Minibinder variants against a bacterial GCN5-related N-acetyltransferase

The target is a bacterial GCN5-related N-acetyltransferase.

Target sequence: MWADARQTLRRGPAAGRPARPLTRIRETGLTAPMEPSPNHIEWRGAFTNDEVNALHAECFDHRPFDDDWWSQVNRFSLGWVSLRHADALIGFVNVAWDGGVHAFILDTMVSTAFRRRGLAKMLIDEAVAQAKRTGCEWLHVDFDPHLHPFYFEACGFTPTDAGLIPLR

Starting binder sequence: GKEEEKKKQIKNAEKFKKALAEYHENIIAAAEKNAGSSPESQAETKEIVKILEEQKAKQKKRVDEEIAEIRAQ

The predicted pose of the binder on its target:
């Protein structure tokens, strides 16, 4: 299924017709197609470690690390979702897995310049759909409190008690 | 010894600095390539590019500072 493309309506060469609401109600076959979105998601899409390391450093505000994301996610994750603006990686989410019915959202990333455009929700919705398709029963997430409206309200996660112990 | 480890650390930091610049340049190019012709789309593209240029400069400065710290050890 094609992930949520940005809904941009183009009025086609029906310039001789009023641009009035009745034409939208009738849904004539003469309406120009929606403008294609330059944003594309892909479950388990190809990426380079350099791309993901650069995006992670931007999103989490640190210097880039030399992590081997490709090996890590292929060994330990159910999958991941890549988000590209044309050919450039602007979003990523890692979906870790316990080998059973639990999956875990980790490292939700959207380039700072592309935020507030629904792209993070697009990533999470794809992760939810793919975890469900593979037979998972629960998808887990934890996050800083300022993200409560995003995860609980926009994405529909049910609040629960959870905890973290720093091991460093 | 310690001087060889510093040189390796600096070489790795320079590699990552280059990768960061290329990453930001690729996103900027993609944003400009996909800009629409309307004034609203042009303004949106200018804002995206501005933020990306700021991030590019921020991360370059961060890596430059790390290199300076390694050299001062």
């Amino acid at each position: 299924m094609w992930a949520d493309a940005r809904q941009t309506l183009r009025r086609g060469p029906a310039a001789g017709r009023p641009a009035r609401p009745l034409t939208r109600i009738r849904e004539t076959g003469l309406t120009a197609p929606m403008e294609p979105s330059p944003n594309h998601i892909e479950w388990r899409g190809a990426f380079t470690n350099d791309e993901v390391n650069a995006l992670h450093a931007e999103c989490f505000d640190h210097r880039p690390f030399d992590d081997d994301w490709w090996s890590q996610v292929n060994r330990f994750s159910l999958g991941w979702v890549s988000l590209r603006h044309a050919d450039a990686l602007i979003g990523f989410v890692n979906v870790a897995w316990d080998g059973g019915v639990h999956a875990f959202i980790l490292d939700t990333m959207v380039s700072t310049a592309f935020r507030r455009r629904g792209l993070a929700k697009m990533l999470i919705d794809e992760a939810v759909a793919q975890a469900k398709r593979t037979g998972c029963e629960w998808l887990h997430v934890d996050f800083d409190p300022h993200l409560h409206p995003f995860y609980f309200e926009a994405c529909g996660f049910t609040p629960t008690d959870a905890g973290l112990i720093p091991l460093r | 010894g310690k001087e060889e480890e510093k040189k390796k650390q600096i070489k790795n930091a320079e590699k990552f600095k280059k990768a960061l610049a290329e990453y930001h340049e690729n996103i900027i190019a993609a944003a400009e390539k996909n800009a629409g012709s309307s004034p609203e789309s042009q303004a949106e593209t200018k804002e995206i590019v501005k933020i990306l240029e700021e991030q590019k400069a921020k991360q370059k400065k961060r890596v430059d500072e790390e290199i300076a710290e390694i050299r001062a050890q």

All structures and binding effects described here are computed, and none has been measured.

1. The predicted verdict on the R62->Y variant is strongly beneficial relative to the starting design. In helix 2 of the binder, R62 lies against target D61, H62 and R63, forming a salt bridge with D61 and a hydrogen bond to the H62 backbone. Tyrosine gives up both polar links and rests on target H62, R63 and P64. Elsewhere, binder F16 reaches target N53, binder I48 reaches target A113, and binder Q59 bonds to the backbone of target A54, while some packing on target L55 and R117 is lost. This target loop probably offers a better seat for an aromatic ring than for a positive charge beside its own R63. The variant becomes the current lead.

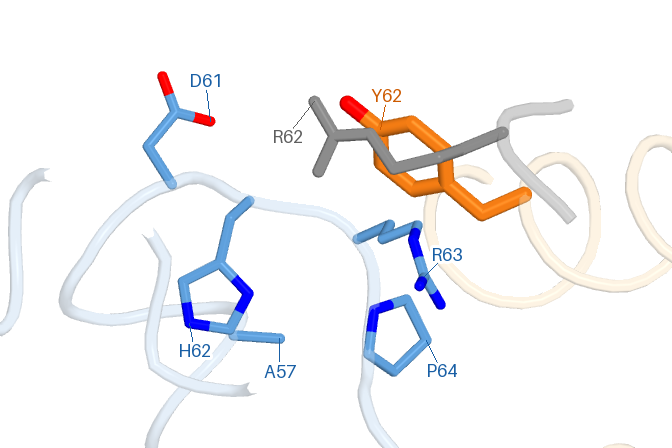
R62->Y near target A57, D61, H62, R63 and P64, with the old side chain in gray, the new one in orange and target residues in blue. In every panel, a dashed line is a polar contact in that particular model; the text follows the consensus of the predictions, so the two can differ.

2. In terms of predicted binding, Q9->F is a step backward from the current lead. Neither glutamine nor phenylalanine keeps a stable contact with the target from this position early in helix 1, so the contacts do not explain the result. One possibility is that the mutation leaves a hydrophobic ring in solvent, where a polar amide is more at home. Q9 stays.

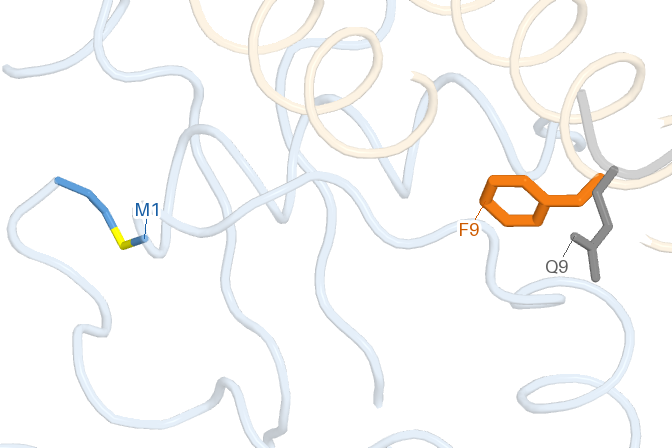
Q9->F, shown with target M1.

3. N26->L: a much worse binder, by prediction. N26, in helix 1, only grazes target A88, whereas leucine settles against it. The added packing does not account for the drop. Since target A88 sits in a loop next to the acidic D87, this edge of the site may suit a polar side chain better than a hydrophobic one. The mutation is not carried forward.

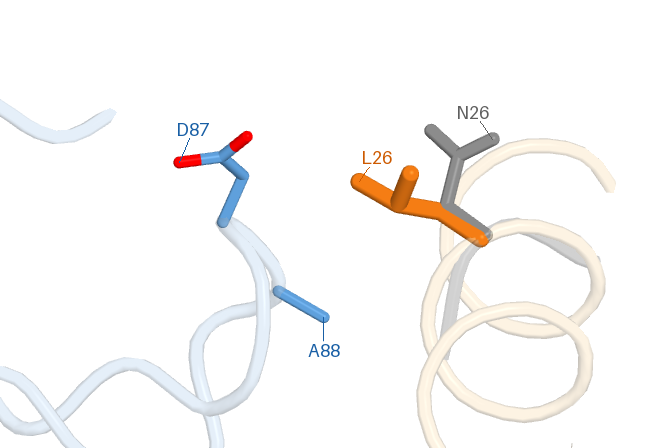
N26->L beside target D87 and A88.

4. Here is the call for Y23->F: predicted binding is sharply down. Y23, in helix 1, lies against target E51, A54 and L89 and forms a hydrogen bond to the L89 backbone. Phenylalanine still meets target E51 and A54 and adds L55, but it loses both the packing and the bond at L89. The two side chains differ only by a hydroxyl, which suggests that this group anchors the ring to the target strand and satisfies a backbone polar group there. The current lead keeps Y23.

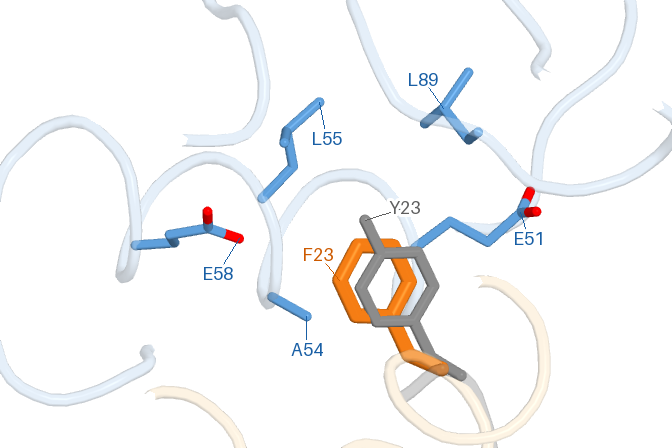
Y23->F among target E51, A54, L55, E58 and L89.

5. Computed affinity following S41->T turns out essentially unchanged. Neither serine nor threonine has a lasting contact with the target from this position near the start of helix 2. Both are small and carry a hydroxyl, and the extra methyl group apparently has little to gain or disturb. The current lead remains as it is, with S41.

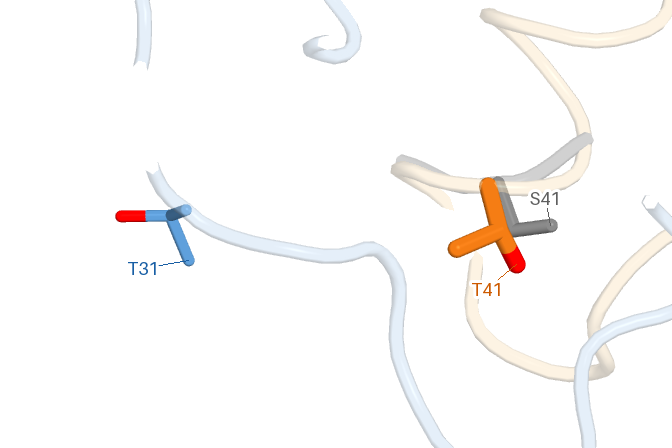
S41->T, shown with target T31.

6. Relative to the current lead, F16->W is expected to be highly detrimental to binding. From helix 1, F16 nestles against target N53, P64, F65 and D66, spanning a helix and a loop. Tryptophan retains only the contact with D66. The larger indole probably cannot sit where the phenyl ring does, so a bigger aromatic side chain ends up touching less of the target. F16 is retained.

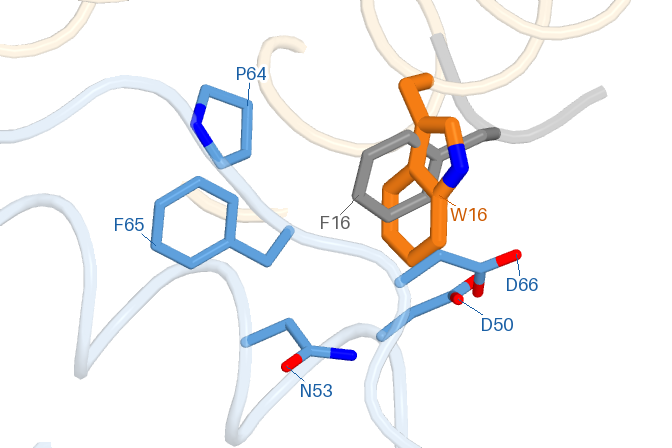
F16->W with target D50, N53, P64, F65 and D66.

7. For the S41->R variant, the computed verdict is strongly detrimental. Binder S41 has no stable partner on the target, and with arginine in its place the complex cannot be modelled reliably, so there are no new contacts to interpret. Because threonine is tolerated at this helix 2 position, the length or charge of arginine may be the difficulty, although that is only a guess. The variant is set aside.

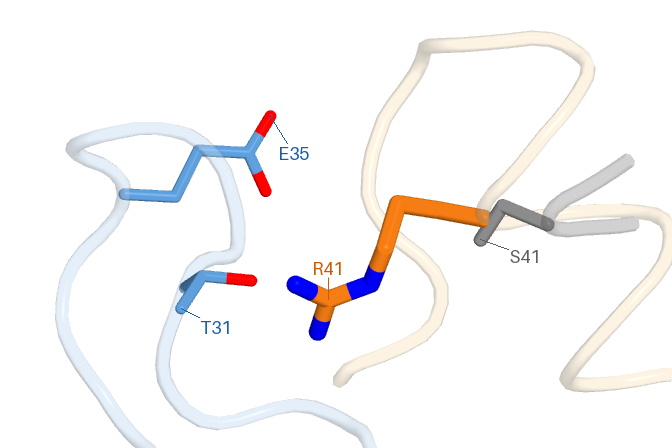
S41->R, shown with target T31 and E35.

8. In terms of modelled binding, A30->R is a long step backward from the current lead. A30, in helix 1, lightly brushes target H85, A86 and A88. Arginine presses against target A86, D87 and A88 and forms a salt bridge with D87. Binder N34 also picks up target A86, while binder I27 loses target I90. A plausible reading is that the helix runs too close to this loop to fit a long side chain without shifting, and that the salt bridge does not repay the cost. A30 stays.

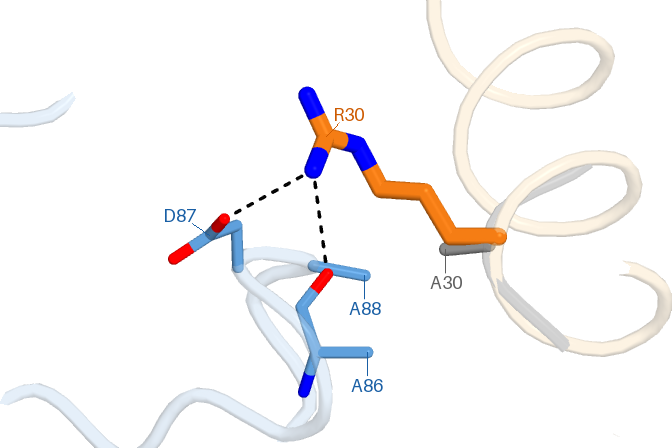
A30->R beside target A86, D87 and A88, with the old binder overlaid on the new pose.

9. Q55->L: a far weaker binder in the prediction. Both side chains lie against target E58 from helix 2. In the variant, binder Y62 gains a hydrogen bond to target D61 and binder V63 meets target P64, but binder F16 parts from target D66 and binder I48 from target A113. A polar amide is probably a better neighbor for the E58 carboxylate than leucine, which would screen the charge from water and offer nothing in return. The current lead keeps Q55.

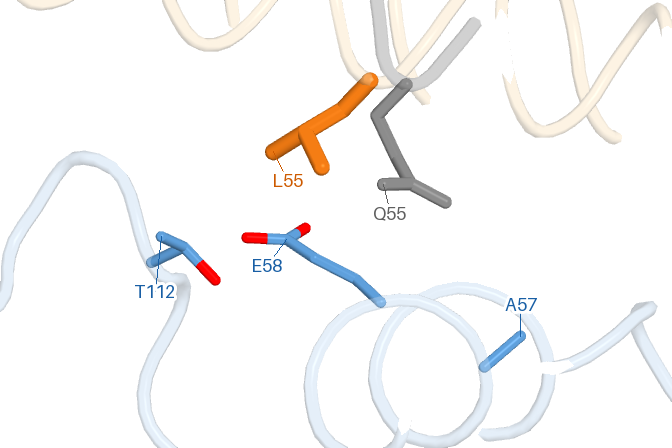
Q55->L near target A57, E58 and T112.

10. The call for N34->T is that computed binding is up. From helix 1, N34 rests on target P38 alone. Threonine keeps that contact and adds both packing and a hydrogen bond with target H85. Its short, branched side chain offers a methyl group and a hydroxyl together, which seems well matched to a spot between a proline and a histidine. This variant, carrying R62->Y and N34->T, becomes the current lead.

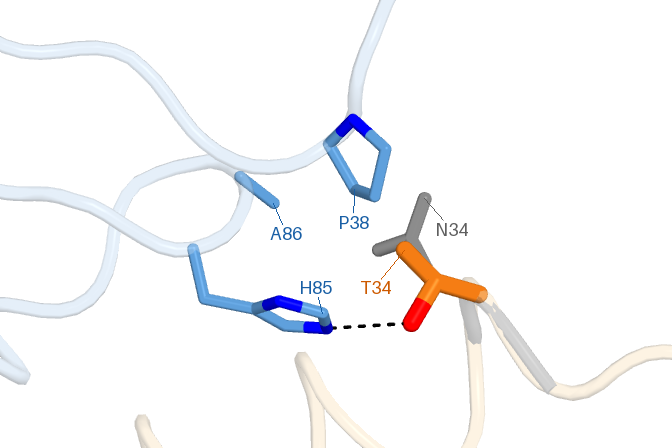
N34->T with target P38, H85 and A86.

11. Predicted affinity following L20->S turns out lower. L20, in helix 1, fits against target A54 and P64, which serine can hardly reach. Binder F16 also loses target N53 and F65, and binder Q59 loses its bond to the backbone of target A54. New contacts appear from binder Y23, H24 and I51 to target L55, E58 and T112, respectively, but evidently do not compensate. Leucine likely fills a hydrophobic gap and helps keep its neighbors seated. L20 is retained.

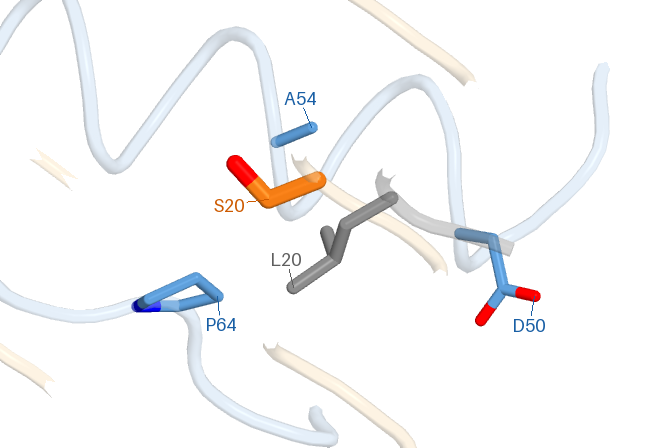
L20->S near target D50, A54 and P64.

12. Q59->V is predicted to be very harmful to binding, compared with the current lead. Q59 extends from helix 2 to form a hydrogen bond with the backbone of target A54 and to lie against target P64. Valine has no side-chain group for that bond and only skims P64, and binder F16 loses target N53 as well. The position appears to need the reach and polar tip of glutamine, and the lower helix propensity of valine may add to the cost. Q59 stays.

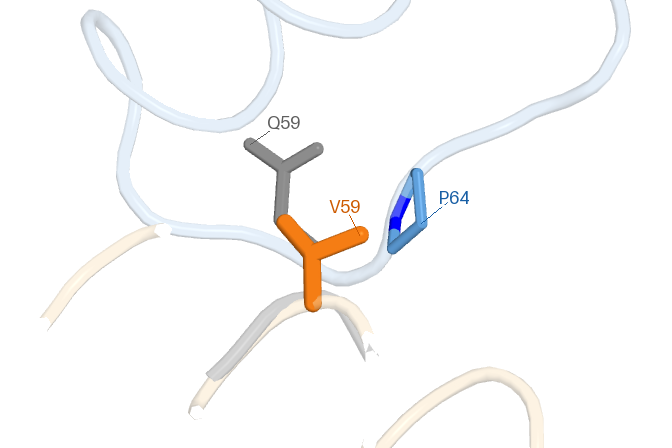
Q59->V beside target P64, with the old binder superimposed on the new pose.

13. The modelled verdict on the E44->S variant is detrimental. In helix 2, E44 runs alongside target R117 and forms a salt bridge with it. Serine is short and uncharged, and makes only glancing contact with that arginine. The missing charge pair is the likeliest cause, and the current lead keeps E44.

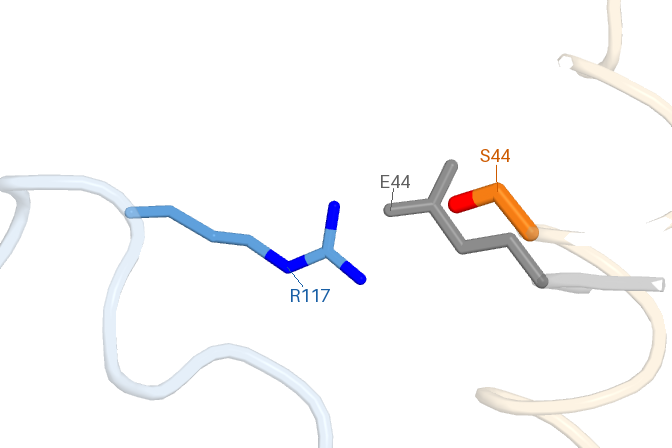
E44->S beside target R117.

14. In terms of predicted binding, L52->A is an improvement over the current lead. L52, in helix 2, touches target A113, while alanine has no persistent contact with the target. Binder I51 gains packing against target T112, and binder I27 loses target I90. These contacts do not clearly explain the gain, though removing bulk may let helix 2 settle more comfortably on the target loop around T112 and A113. The mutation joins R62->Y and N34->T in the current lead.

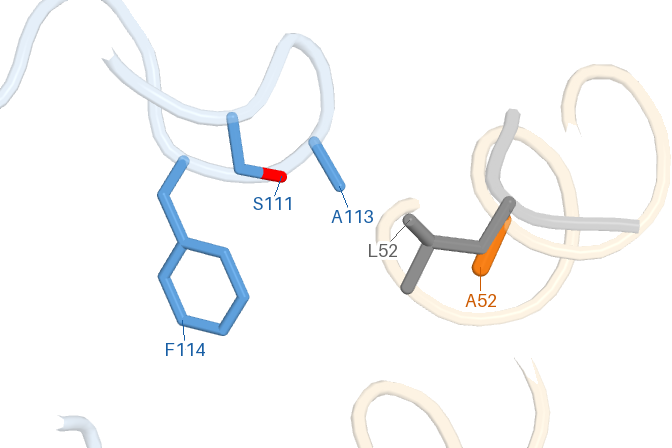
L52->A near target S111, A113 and F114.

15. Y62->E: a much poorer binder, as computed. The tyrosine's packing against target H62, R63 and P64 disappears, and glutamate places a negative charge close to target D61. The effects extend from helix 2 to helix 1, where binder F16 loses target N53, and binder Y23 trades target E51 and the L89 backbone bond for contact with L55 and a hydrogen bond to E58. Binder I48 gains target R117. Charge repulsion and the loss of the ring probably combine to shift the binder, consistent with tyrosine also outperforming arginine here. Y62 is retained.

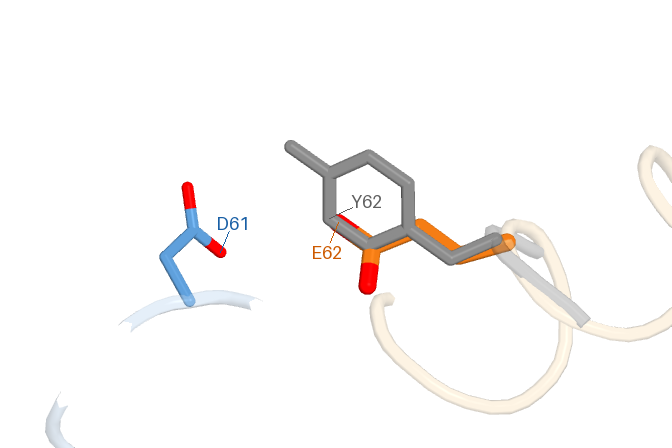
Y62->E beside target D61, with the old binder overlaid on the new pose.

16. Here is the call for K8->R: predicted binding is about flat. Neither residue engages the target in a sustained way from this position early in helix 1. Exchanging one long, positive side chain for another away from the interface would be expected to matter little. The current lead keeps K8.

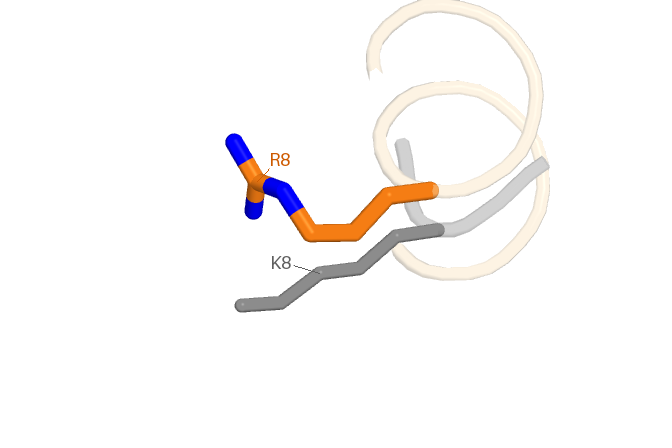
K8->R, with no target residue near enough to be drawn.

The best design overall carries R62->Y, N34->T and L52->A. It is predicted to bind far better than the starting design, and its interface is modelled with confidence.

Final binder sequence: GKEEEKKKQIKNAEKFKKALAEYHENIIAAAEKTAGSSPESQAETKEIVKIAEEQKAKQKKYVDEEIAEIRAQ

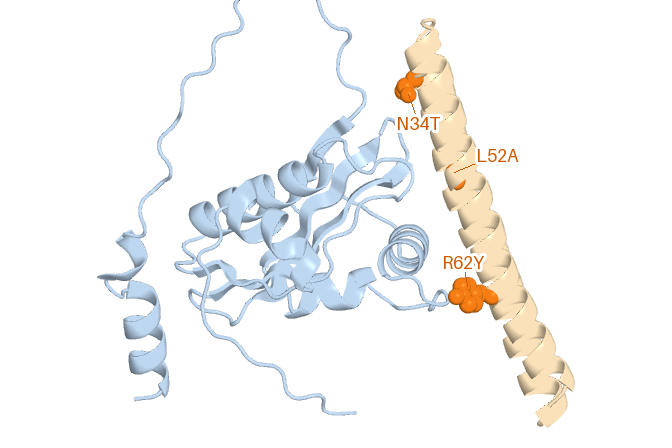
The whole final complex, with the target in pale blue, the binder in pale orange and the side chains that differ from the start as orange spheres.

On helix 1 of the binder, the predictions favor side chains closely fitted to the target surface. These are phenylalanine at 16 against target N53 and P64 to D66, leucine at 20 against target A54 and P64, and tyrosine at 23 to bond with the backbone of target L89. Near target H85, they favor a small residue at binder position 30 and threonine at 34. Binder I27, I48 and I51 add hydrophobic contacts around target A88 and T112 to F114, although no variant tests them directly.

On helix 2, the predictions favor glutamate at 44 to pair with target R117, alanine over leucine at 52, and polar glutamine at 55 beside target E58. They also favor glutamine at 59 to reach the backbone of target A54, and tyrosine at 62 to lie on the target loop from H62 to P64.

The binder changes they disfavor are extra bulk at 16 or 30, arginine at 41, shorter side chains at 20, 44 or 59, loss of the hydroxyl at 23, and a negative charge at 62 near target D61. The hydrophobic replacements tried at 9, 26 and 55 are also predicted to weaken binding, so those positions are best left polar.